Researcher: The target is the protein component of ribonuclease P from Alphaproteobacteria, and the binder is a nanobody.

Target sequence: MFSKPVKIKKRPDFLRIAKNGVKEVRSGLVLQALRRETPTESNPEPAIRIGYTASKKIGKAVVRNRAKRRLRALCAELLPVEGIHGFDYVVIARFKTAGAPYQKLFNELQDALRCIKNVAD

Starting nanobody: QVQLVQSGGGLVQAGGSLRLSCAASVRDFNDYAIGWYRQAPGKQRELVADIYGNRFPRYADSGKGRFTISRDNAKNTVYLQMNRLKPEDTAVYYCHAIRATYSSESAWGQGTQVTVSS

The two are predicted to dock like this:
């Protein structure tokens, strides 16, 4: 059952994903991915959850908000077709996120999402 | 249609080890979460372990620390290594595969008996 991705809002969720997830680094973004724990009747497996971060190091609030807006647009396009059910994702803005060509960011995110499937030995 | 062929299982003394194998006849092996459920007499079928890709195993508490799941993508096969087996691990073990993207395609293997004696 594929529903719309649920937004991750709570700091403990971001910290857990950062600590325990896998990471795919690209010039315009970083993708973190973590498979959620085993579902039960009291903790059923939701579809996809997605979070966005941009540290103060990448710029002022207007730059960070632009970067996050671009990442949200990319994920809205890509997660319905590339996302893995049962996963938490965080997409992290980098210095180039606000200004890079959209298609470059799209290709980087698509590649990162696909690399999650094909874990190297 | 996904078909699963299980091998392994049998009778072992407590403290012993067994390795279960599950070969999947699928085109897109990396799109599936594959693993084992078990069912003891009078109990509900429960997840033991499954794996998506090589980096995303999950383990039920009952086997955590004793069981290891792994994947050989070249052979479309998943393995469950069961160490330090206990009589409580006695059950029929069923391989299960479910496609984690695009669809809800799933399948069960035929089942294999694991019996752990004192």

Where is the site?

Modeller: It spans the target's strand residues V22, R35 and F87, loops around T38 and I84, and the C-terminal helix at K117. Both chains are numbered sequentially, without antibody numbering. All structures and effects on binding here are computed, plausible guesses rather than measurements.

Researcher: Is the nanobody with Y52K/N54Q/Y59I a stronger or weaker binder than the start?

Modeller: Much weaker, by prediction, with no reliable binding pose. In CDR2, Y52 lies against target R35, I84, F87 and K117, N54 meets target V119, and Y59 has no lasting contact. Lysine may be repelled by those basic residues, though the substitutions aren't separated. The start remains the working design.

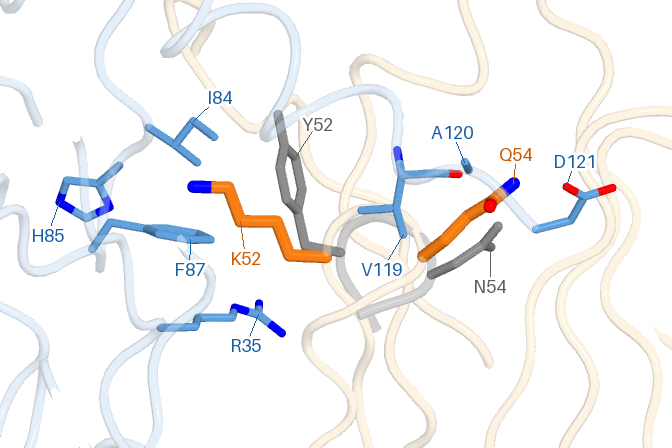
Y52K/N54Q overlaid on the earlier pose near target R35, F87 and V119, with old side chains gray, new ones orange and target residues blue. Here and below, any dashes link polar atoms that lie close in one sampled model; only those that persist from model to model count as bonds in the text.

Researcher: Does A100Y/Y102V, in CDR3, bring about stronger binding?

Modeller: No, predicted binding is about the same, so neither is kept. Y100 rests against target I84 and H85 but lacks alanine's backbone hydrogen bond to H85. V102 gives up tyrosine's contact with target V81 and only grazes F2 and P80. Gains and losses may cancel.

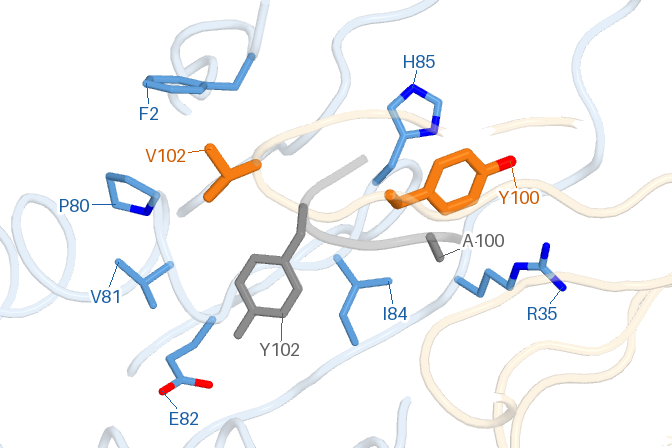
A100Y/Y102V near target V81, I84 and H85.

Researcher: Evaluate the effect of F56W on affinity.

Modeller: Predicted affinity increases. In CDR2, tryptophan keeps phenylalanine's contacts with target V22, R35, F87 and I116, and the backbone hydrogen bond to R35, while also reaching L34. Binder R58 gains contact with target E37. The larger ring probably covers this mostly hydrophobic patch better. W56 joins the working design.

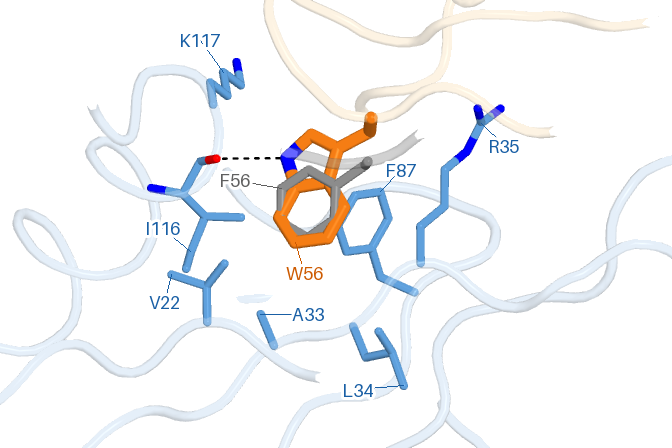
F56W among target V22, L34, R35, F87 and I116.

Researcher: What would you anticipate from D31R?

Modeller: A steep predicted decline, with no dependable pose, so D31 stays. This CDR1 aspartate only brushes target K117, but arginine would put positive charge near that lysine, which may explain the loss.

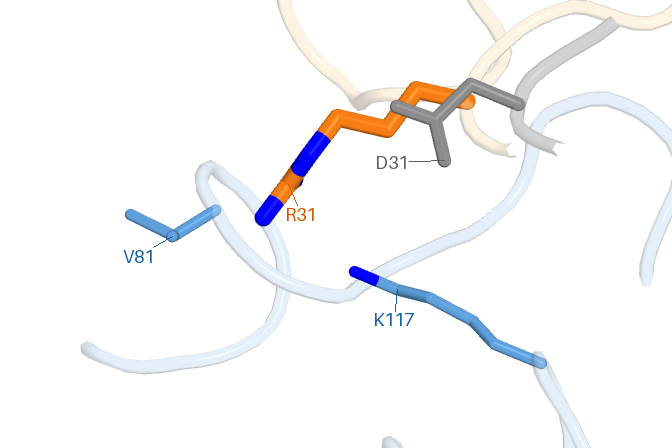
D31R with target V81 and K117.

Researcher: Is Y52R/R58K stronger or weaker than the working design?

Modeller: Far weaker in the prediction, which settles on no pose, so both are dropped. Binder Y52 sits against target I84, F87 and K117. Binder R58 touches target R35, despite their shared charge, along with E37 and T38, and forms a salt bridge with E45. Lysine preserves that charge, so I suspect the cation at 52, without proof.

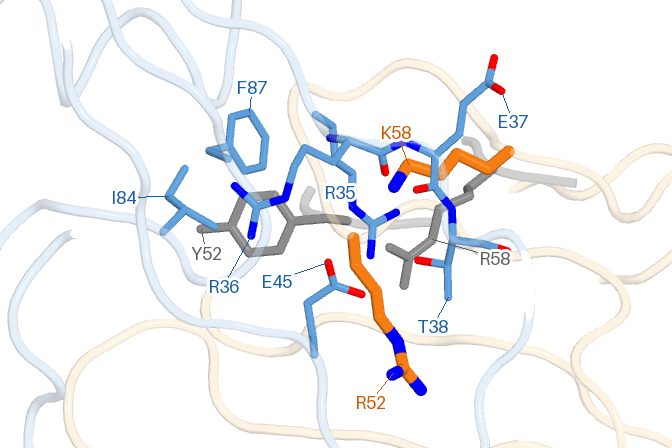
Y52R/R58K overlaid on the earlier pose near target R35, E45, I84 and F87.

Researcher: Does Y52W/W56M strengthen binding?

Modeller: No, modelled binding weakens sharply and the pose becomes uncertain, so neither is adopted. Both binder rings normally meet target F87. Tryptophan may crowd position 52, while flexible methionine may cover the target's V22, L34 and I116 poorly. Either could be responsible.

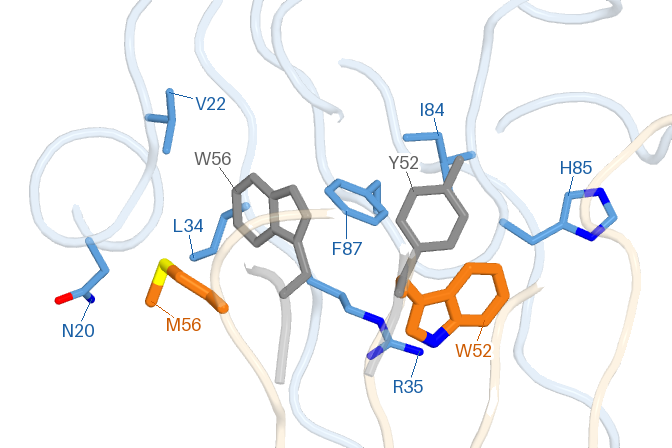
Y52W/W56M overlaid on the earlier pose near target V22, L34, I84 and F87.

Researcher: How does A100Y alone affect affinity?

Modeller: There is no discernible predicted effect, and A100 stays. Tyrosine again trades the backbone hydrogen bond to target H85 for side-chain contact with it, and binder Y52 loses touch with target F87. The extra bulk seems to buy nothing overall.

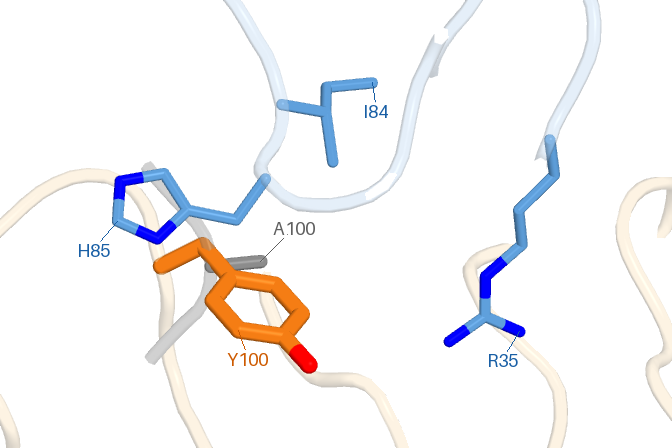
A100Y near target I84 and H85.

Researcher: What would you expect from Y52F/A100L/S104R?

Modeller: A predicted improvement, with a shifted pose. F52 contacts target R35 as well as I84, F87 and K117. L100 lies against target E45, I84 and H85 while keeping the backbone hydrogen bond that tyrosine lost. R104 skims target E45 and H85, where serine had no steady contact. Closer nonpolar packing may help, but no single substitution can take the credit. All three enter the working design.

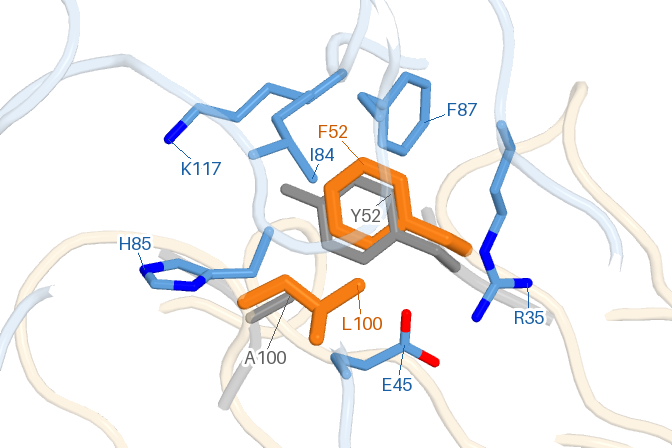
Y52F/A100L near target R35, E45, I84, H85 and F87.

Researcher: Is G53D/T101Y/R104S stronger or weaker?

Modeller: Much weaker by prediction, with no trustworthy pose, so this step is discarded. Binder G53 grazes target K117, T101 rests on target I84, and R104 lightly meets target E45 and H85. Aspartate or tyrosine might not fit, or the arginine might be missed. The contacts don't decide it.

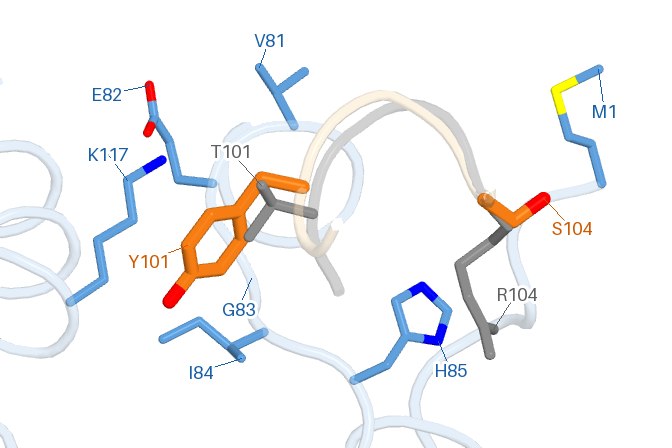
T101Y/R104S overlaid on the earlier pose near target I84, H85 and K117.

Researcher: Does N54I give stronger binding?

Modeller: No, computed binding roughly matches the working design, which keeps N54. Asparagine skims target V119 and A120, and isoleucine skims V119 and D121. A hydrophobic side chain probably buries too little here to matter.

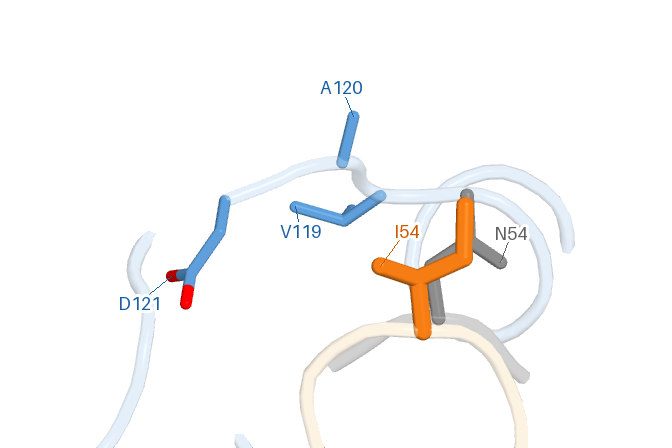
N54I beside target V119, A120 and D121.

Researcher: Evaluate T101I/S103G.

Modeller: Affinity is predicted to increase. Threonine meets target I84, whereas isoleucine extends across E82, G83 and I84. Binder Y102 gains contact with target E82, though binder R55 loses target V22. Position 103 has no stable contact either way. Isoleucine plausibly fits the target loop better, but glycine could help by letting CDR3 bend. Both are carried forward.

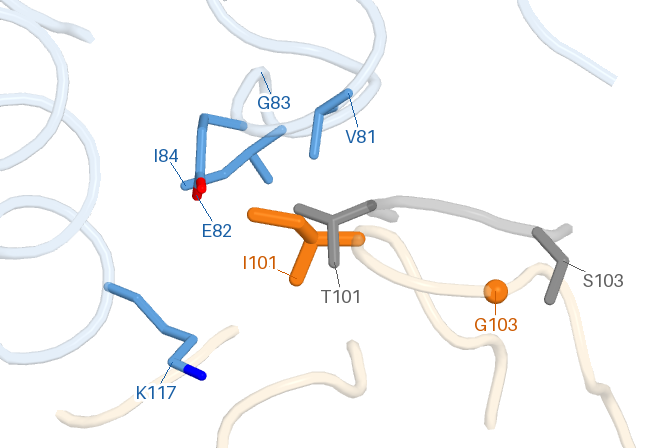
T101I/S103G near target E82, G83 and I84.

Researcher: What would you anticipate from I51D/N54Q/R55F?

Modeller: A large predicted decline, with no convincing pose, so none is kept. Binder I51 grazes target R35, and N54 grazes target K117 and V119. Binder R55 lies on target V119 and hydrogen-bonds to the backbone of A120. Phenylalanine's side chain cannot make that bond, and aspartate at 51, a position usually facing the nanobody's core, could unsettle CDR2.

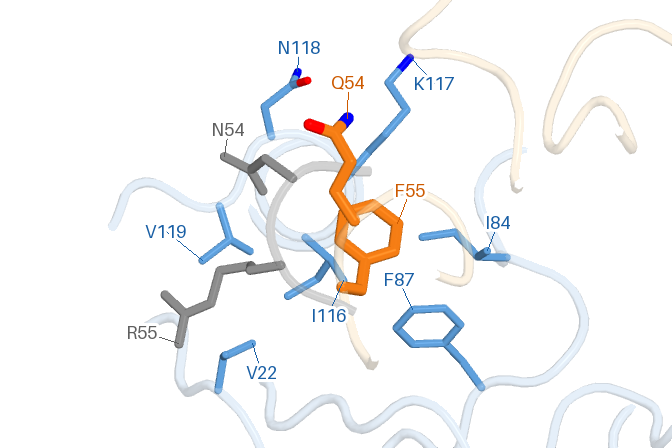
R55F/N54Q overlaid on the earlier pose near target V22, K117 and V119.

Researcher: Is G53N/Y59G stronger or weaker?

Modeller: Weaker, as modelled, so the working design stands. N53 adds a hydrogen bond to the backbone of target K117, and G59 just reaches target E37. But binder I101 exchanges target I84 for K117, and Y102 loses its packing against target E82. The new bond may come at the cost of CDR3's fit, or glycine may loosen the strand at 59.

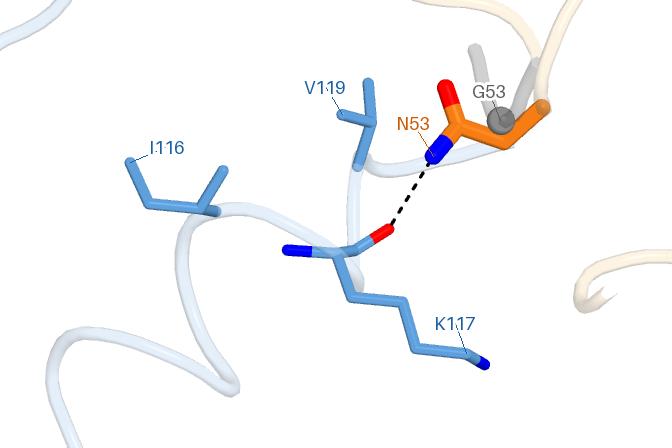
G53N near target I116, K117 and V119.

Researcher: Does R104V bring stronger binding?

Modeller: No, predicted binding weakens, and R104 stays. Arginine now only brushes target M1 and H85. Valine sits more closely against target E45 and H85, yet binder I101 loses target G83. Positive charge near E45 may be useful, or branched valine may disturb CDR3.

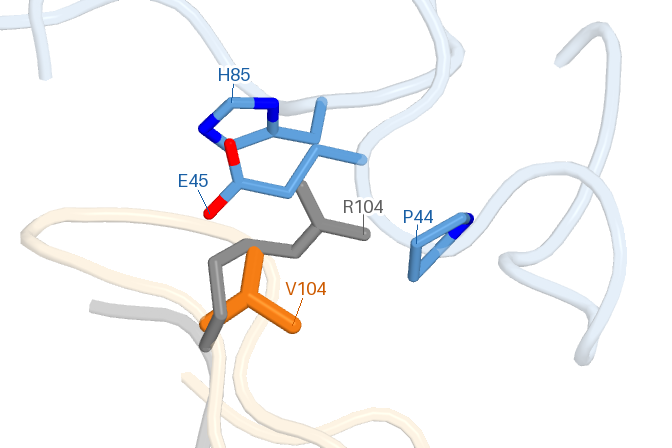
R104V near target E45 and H85, with the old binder overlaid on the new pose.

Researcher: What is the effect of D31E/N54Y/Y59L on affinity?

Modeller: Predicted affinity decreases, so these are left out. Binder D31 by now forms a salt bridge with target K117, while the longer glutamate merely touches it. Y54 spreads over target N118, V119 and A120, L59 stays clear of the target, and binder R104 gains a hydrogen bond to target H85. The lost salt bridge may outweigh those gains, though it isn't isolated.

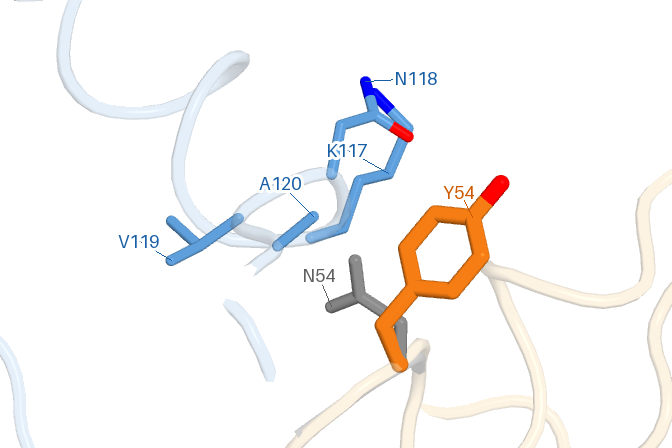
N54Y near target N118, V119 and A120.

Researcher: What would you expect from N30F/F52V?

Modeller: A large decline in predicted binding, so neither is retained. In CDR1, F30 rests on target N118, which asparagine only grazed. V52 keeps target R35, I84 and F87 but loses K117. Binder R55 and R58 gain target V22 and P39, while CDR3 loosens: L100 loses its packing on target H85, I101 loses G83, and Y102 loses its hydrogen bond to E82. Valine may be too small to support this arrangement, though F30 could contribute.

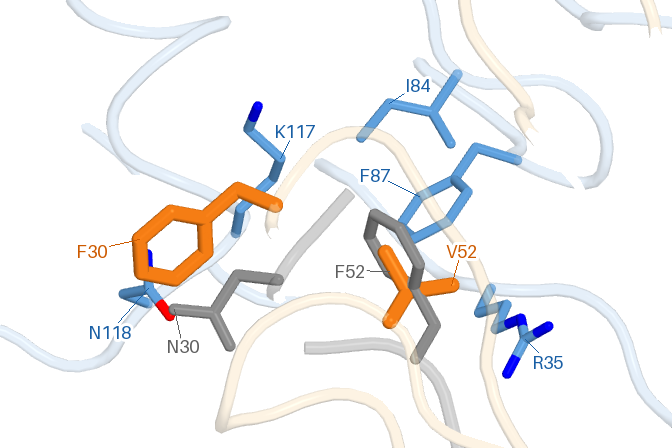
F52V/N30F near target I84, F87, K117 and N118.

Researcher: Which design is best overall?

Modeller: The one carrying Y52F/F56W/A100L/T101I/S103G/S104R. It is predicted to bind far better than the start, with a confidently modelled interface.

Final nanobody: QVQLVQSGGGLVQAGGSLRLSCAASVRDFNDYAIGWYRQAPGKQRELVADIFGNRWPRYADSGKGRFTISRDNAKNTVYLQMNRLKPEDTAVYYCHAIRLIYGRESAWGQGTQVTVSS

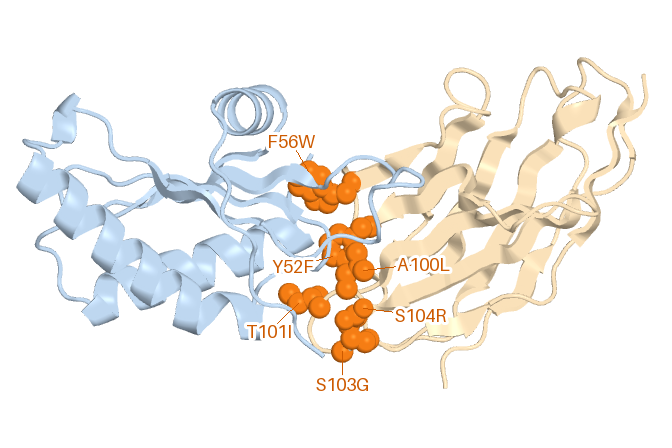
The final complex, with the target pale blue, the binder pale orange and side chains that differ from the start as orange spheres.

Researcher: What does this target want from a binder?

Modeller: The predictions favor aromatic rings in CDR2 around target F87: tryptophan at 56, which is supported on its own, and phenylalanine at 52. In CDR3 they favor leucine at 100 and isoleucine at 101 along the target's E82 to H85 loop, with the backbone hydrogen bond to H85 intact, though both arrived alongside other substitutions. Binder Y102 hydrogen-bonds to target E82, and arginine beats valine at 104.

Around that core, binder D31 and D50 form salt bridges with target K117 and R35. Binder R55 bonds to the backbone of target A120, R58 lies against target R35 and E37, and framework L47 meets target T38.

The predictions argue against arginine at 31 and, less directly, against positive charge or a marked change in size at 52. Extra bulk at 54, or tyrosine at 100, shows no benefit, and new contacts are a poor bargain when CDR3 loses its hold on the target loop.